Student: The target is a DUF503 domain-containing protein from a Bacillota bacterium: MVVGTLRVTLSLDGAQSLKEKRRIVQSLVQRLHNEFPVSVSEVDDHEVWTRATLGVAYVSNDGRHADRVLAQVVRYLEREREAYVVDYEVEIR

The starting antibody Fv, numbered sequentially along each chain, is: VH: QVQLQESGPELVKPGASVKISCKASGYTFTDYDISWVKQSNGKSLEWIGIIDTYFGFTNYNQKFKGKATLTVDQASSTAYMQLNSLTSEDSAVYYCVRFDFKLAILSYWGQGTTLTVSS VL: DIVLTQSPSSIYASLGERVTLTCKASQDVYNRLNWFQQKPGKSPKTLIYRASELMDGVPSRFSGGGSGQDYSLTISSLEFEDIGIYYCLQLKGDIFTFGGGTRLEIK

Folding the sequences together gives this model.
């Protein structure tokens, strides 16, 4: 059993309130759940409306497969127009 | 050693199609994406698109949607780019290059494929 | 699309001279910037990733710097083998874009 993890820092420079940030993040989390067989939540920066940190996890029998799934999650986030990927880190455990 | 070996030069007529190959060696093909780049006039560079070699998903520069089609054959560790409806504006050198998403690097460029579309 | 503006368009410099090339992005690219060299008649060779990290096998006279929208490539002491065109490349988002290049020549 392997677990792939992805930590993503997003910039939400256009958000003008914490409420607006939460709408954007909740939408992203829901879309990721719909598109990928992954677990996703906001794991840091909860009280900062211009930044969000998402944690993503994927359980597999194959570390290469987990790595490639997480690569696709990053590519999906790179297309987002209300949030911009600042940095990310992938680990296979 | 990582190497991308492209197919040889192509001389074609307007309206034709061409398929350029990019054979990878020295690494596990499905661990990295393959990107394609057009170089015009020996200088101007344009990103065409990228293909996930593991899943086969593609992303294209809008300018090249409908012009270029990217595919892979995992068994032969080979990426392909097909260019359709060729015009003289498609005459260029075309590179494949490996993309490492973890580090955000385009590195290990193919030797380039010269395409000449004669009118 | 993110526009990368390289300057100067050409550099004529002497052997041993310190040379600096610049790349300005139309928006913050979060240091997702590569530098690569293309020698005459050759395919590109990537030198720098993440704005400042040197690829394996690249001479230590090359260095990258900058952040946000403003990036630079420095050659500490110019050698004959450094002739060619240098490009920056940004990899933010789902569309990659290149600078127009800086041509480096020896006086």

Tutor: All structures and effects here come from computation, not from experiment.

Student: What does VH I50A/D52S do?

Tutor: It gives a large predicted loss. In the starting design, our reference, VH Ile50 rests against target Arg75, while VH Asp52 forms a salt bridge with target Arg68 and a hydrogen bond to Gln72. The variant cannot be placed reliably, but shortening both side chains probably sacrifices packing and charge pairing together.

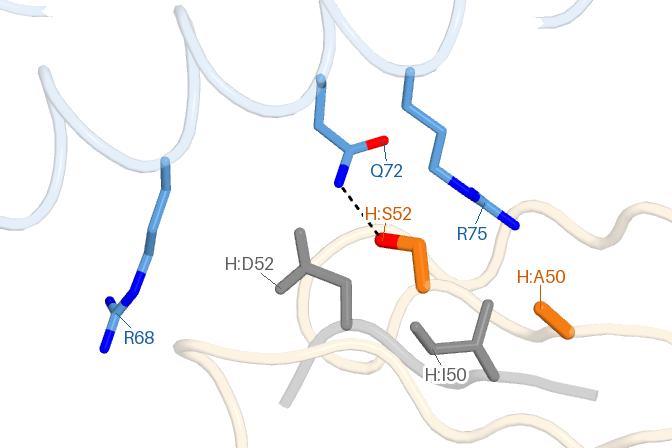
VH I50A/D52S near target Arg68, Gln72 and Arg75, with old side chains gray, new ones orange and target residues blue. Throughout, dashed lines are the polar contacts of just the one model drawn; the discussion ignores those that don't recur across predictions.

Student: And VH D33N/Y54F?

Tutor: It ranks far lower. VH Asp33 pairs with target Arg68 and Arg75, and VH Tyr54 hydrogen-bonds to target His65. The edits preserve shape but remove a charge and a hydroxyl. Either could matter, and there is no dependable model of the new contacts.

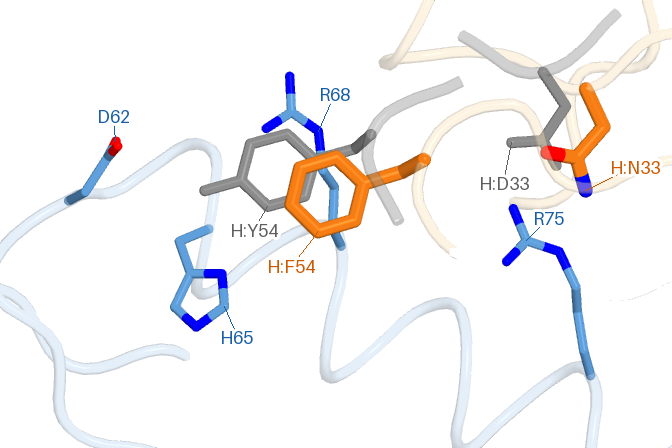
VH D33N/Y54F beside target His65, Arg68 and Arg75.

Student: What about VH D31W/F101K?

Tutor: Predicted binding is greatly reduced, and the variant's placement is uncertain. VH Asp31 forms a salt bridge with target Arg64, which tryptophan cannot replace. VH Phe101 sits against target Ala71, Val74, Tyr88 and Val90, a hydrophobic patch where burying a charged lysine is probably costly.

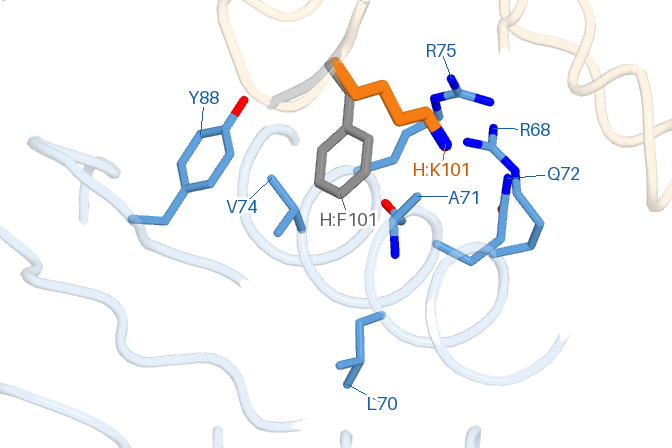
VH F101K overlaid on the reference pose, near target Ala71, Val74 and Tyr88.

Student: How does VH Y54F/F57K fare?

Tutor: It is predicted to impair binding severely, with no trustworthy complex to inspect. VH Tyr54 again loses its hydroxyl, and lysine replaces the VH Phe57 ring lying against target Gln72. Added positive charge may suit this arginine-rich helix poorly, though the two effects cannot be separated.

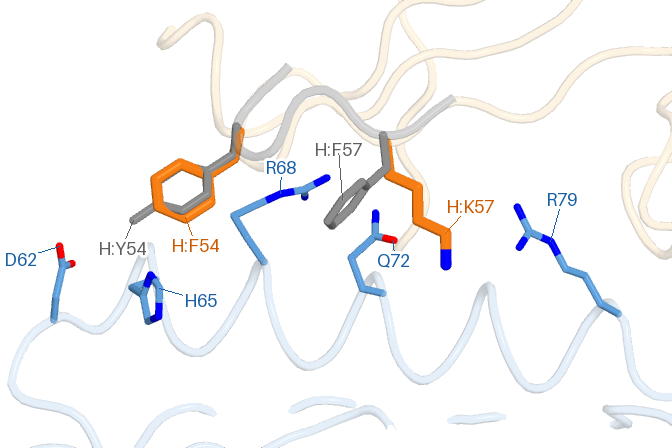
VH Y54F/F57K overlaid on the reference pose, near target His65, Gln72 and Arg79.

Student: What happens with VH F57I/F101I?

Tutor: This variant ranks higher and becomes the reference. VH Ile57 still meets target Gln72. VH Ile101 keeps the backbone hydrogen bond to target Tyr88 and the packing against Ala71 and Val74, trading the ring's contacts with Tyr88 and Val90 for Arg75. Elsewhere, VH Tyr54 gains contact with target Arg64, and VH Asp52 loses its salt bridge. Neither ring seems essential, but the contacts do not clearly explain the gain.

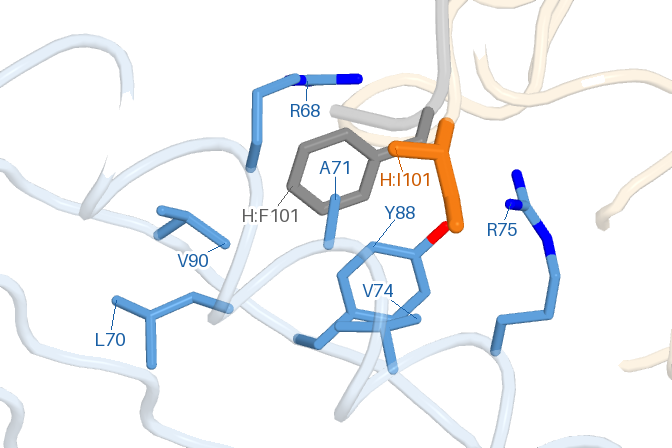
VH F101I among target Ala71, Val74, Arg75, Tyr88 and Val90.

Student: And VH T30S with VL Y30H?

Tutor: The predicted loss is large. VH Ser30 only grazes target Arg64 and Arg68, as threonine does, and VL His30 keeps tyrosine's contact with target Val86. VL Arg32 even gains a hydrogen bond to that valine's backbone, so the contacts leave the loss unexplained.

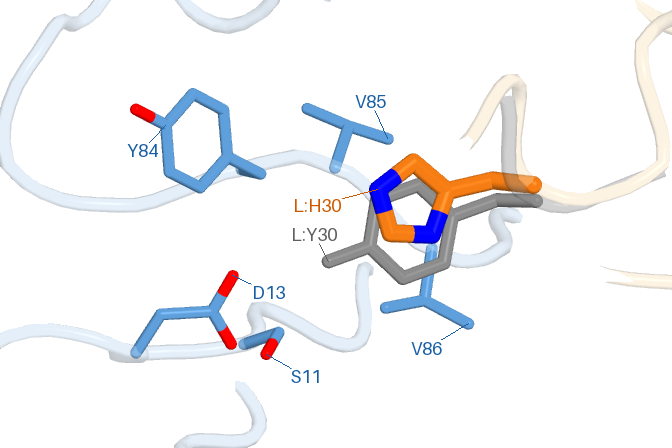
VL Y30H near target Ser11, Asp13, Tyr84 and Val86.

Student: What about VH I57N with VL Y30R?

Tutor: That ranks far below the reference. VH Asn57 hardly reaches target Gln72, while VL Arg30 leaves target Val86 for Tyr84 and a salt bridge with Asp13. New hydrogen bonds appear elsewhere, but VH Ile101 loses target Val74 and its backbone bond to Tyr88, and VH Lys102 loses target Val90. The added polar contacts apparently fail to compensate for lost packing.

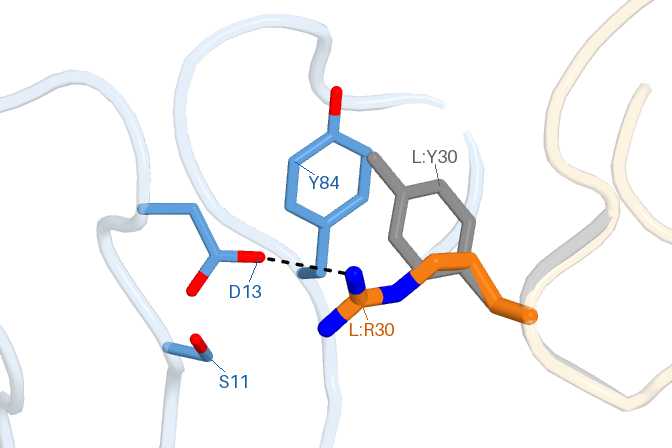
VL Y30R near target Ser11, Asp13 and Tyr84, with the reference overlaid on the new pose.

Student: How about VH A104L with VL K92I?

Tutor: Predicted binding is reduced. VH Leu104 packs against target Tyr88, which alanine only brushes, and VL Ile92 retains lysine's contact with target Tyr84. However, VH Lys102 loses its packing with target Val90, VL Arg32 its packing with target Val85, and VL Arg50 its salt bridge with target Asp87. These losses along the strand may outweigh the new contact.

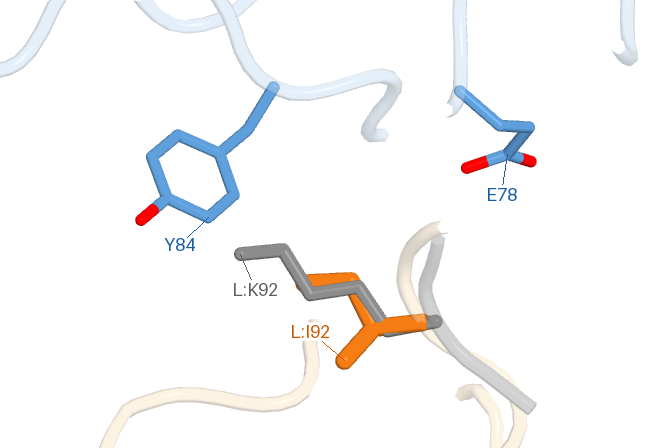
VL K92I beside target Glu78 and Tyr84.

Student: What does VH Y54Q/I57T do?

Tutor: It brings a large predicted loss, with no reliable binding arrangement. VH Tyr54 lies against target Arg64, His65 and Arg68, and VH Ile57 against target Gln72. Smaller polar side chains probably cover this helix face less well, even though glutamine can form hydrogen bonds.

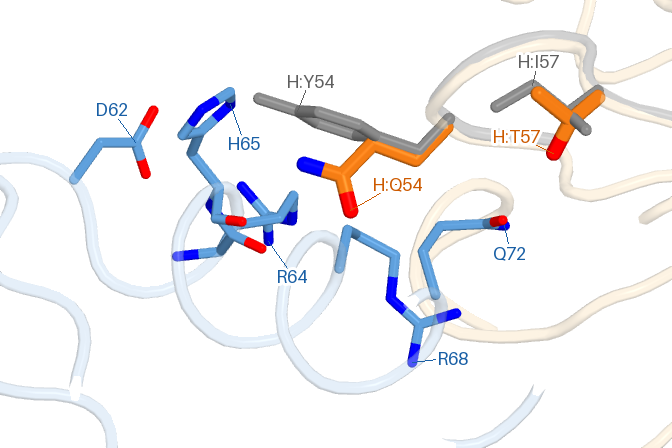
VH Y54Q/I57T overlaid on the reference pose, near target Arg64, His65, Arg68 and Gln72.

Student: And VH Y54I/I57L, at the same positions?

Tutor: It also ranks far lower, and its placement is unresolved. Hydrophobicity alone seems insufficient, since isoleucine offers target His65 neither a flat ring nor a hydroxyl. All four variants replacing VH Tyr54 fare badly, suggesting that tyrosine matters, although each carries a second edit.

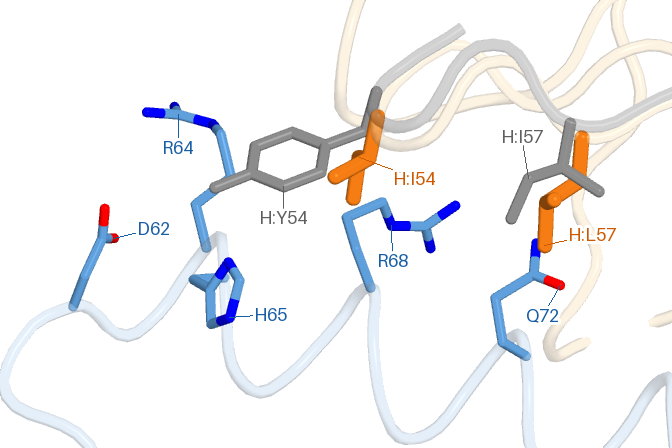
VH Y54I/I57L overlaid on the reference pose, near target Arg64, His65, Arg68 and Gln72.

Student: What about VH A104I with VL R32K?

Tutor: The pair is predicted to improve binding, and both edits enter the reference. VH Ile104 turns alanine's glancing contact with target Tyr88 into real packing. VL Lys32 keeps the salt bridge to target Glu78 and the hydrogen bond to Val85's backbone, though it no longer packs against that valine. VH Ile101 also loses target Arg75. Filling space beside target Tyr88 may help, but leucine does so in a losing variant, so neither edit earns sole credit.

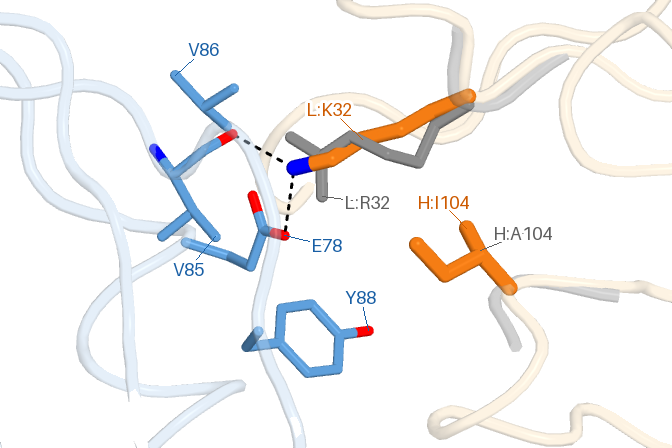
VH A104I and VL R32K near target Glu78, Val85 and Tyr88.

Student: How does VH I50A with VL G93S compare?

Tutor: It ranks lower. VH Ala50 gives up isoleucine's contact with target Arg75, and VL Ser93 lacks glycine's backbone hydrogen bond to target Glu78. Although VH Ile101 regains target Arg75, VL Lys32 loses its salt bridge and VL Tyr30 loses target Tyr84. Glycine may permit a loop shape that serine disfavors.

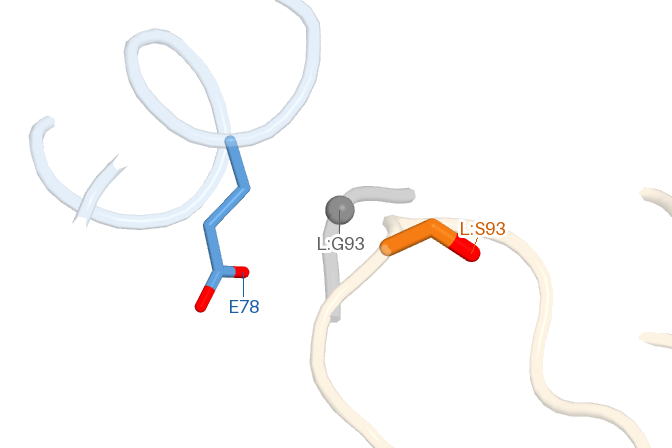
VL G93S beside target Glu78.

Student: And VH Y32W with VL K32E?

Tutor: Predicted binding falls sharply, leaving no credible model of the complex. VH Tyr32 only skims target Arg68, so tryptophan's effect is hard to judge. The charge reversal is the likelier culprit, replacing the VL Lys32 salt bridge to target Glu78 with probable repulsion.

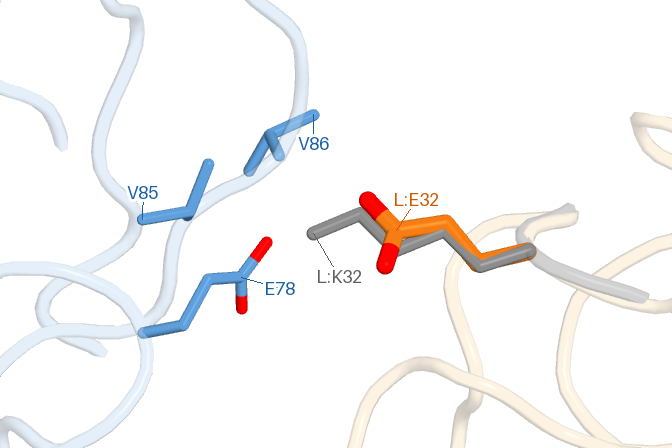
VL K32E overlaid on the reference pose, near target Glu78, Val85 and Val86.

Student: What happens with VH I50L/F55Y?

Tutor: It is predicted to impair binding. VH Leu50 still meets target Arg75. VH Tyr55 retains phenylalanine's contacts with target His65, Arg68 and Gln72 but loses Val69. The hydroxyl may fit poorly near that nonpolar valine, though leucine's different branching could also contribute.

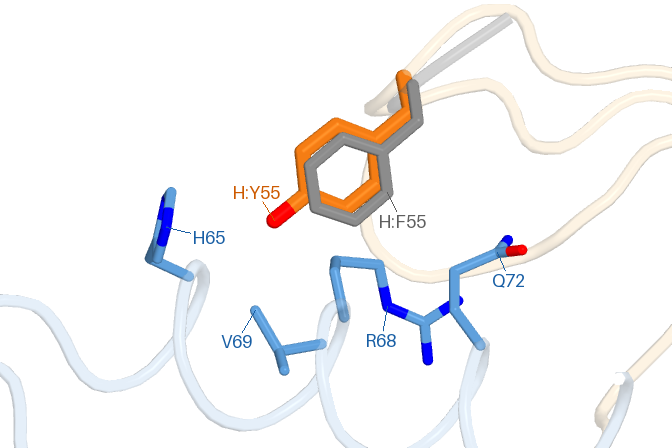
VH F55Y among target His65, Arg68, Val69 and Gln72.

Student: What about VH I101W with VL Y30F?

Tutor: That is a predicted gain, and both edits are kept. Where VH Ile101 packs against only target Ala71 and Val74, tryptophan also reaches target Leu6, Asp67, Leu70, Tyr88 and Val90. It keeps the backbone bond to target Tyr88 and adds a hydrogen bond to Asp67. VL Phe30 holds target Tyr84 and Val86 but gives up tyrosine's hydrogen bonds to Ser11 and Asp13, while VH Asp52 regains its salt bridge with target Arg68. Fuller packing between helix and strand plausibly drives the gain, though no variant isolates it.

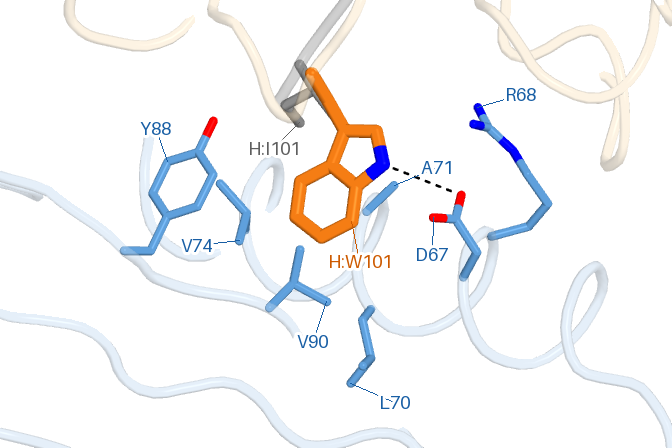
VH I101W among target Asp67, Leu70, Ala71, Val74, Tyr88 and Val90.

Student: Which design ranks highest overall?

Tutor: The one carrying VH F57I/F101W/A104I and VL Y30F/R32K. It ranks far above the start, with a confidently predicted interface: VH: QVQLQESGPELVKPGASVKISCKASGYTFTDYDISWVKQSNGKSLEWIGIIDTYFGITNYNQKFKGKATLTVDQASSTAYMQLNSLTSEDSAVYYCVRFDWKLIILSYWGQGTTLTVSS VL: DIVLTQSPSSIYASLGERVTLTCKASQDVFNKLNWFQQKPGKSPKTLIYRASELMDGVPSRFSGGGSGQDYSLTISSLEFEDIGIYYCLQLKGDIFTFGGGTRLEIK

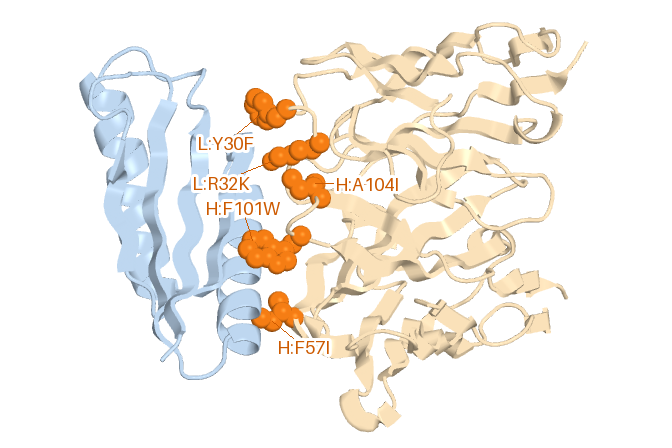
The final complex, with the target pale blue, the binder pale orange and side chains differing from the start as orange spheres.

Student: So what does this target want from a binder?

Tutor: Along the target's helix, the predictions favor aspartates at VH 31, 33 and 52 facing target Arg64, Arg68 and Arg75. They also favor VH Tyr54 and Phe55 around target His65, and isoleucines at VH 50 and 57. Between helix and strand, VH 101 suits a hydrophobic side chain, tryptophan in the best design, with VH Ile104 beside target Tyr88. On VL, the preference is for an aromatic Phe30 against target Val86, and for a positive residue at 32 and glycine at 93 to engage target Glu78.

Because the edits come in pairs, these individual preferences remain inferences. Still, the predictions argue against removing those aspartates, replacing VH Tyr54, shrinking VH Ile50, putting a charge at VH 101 or making VL 32 acidic.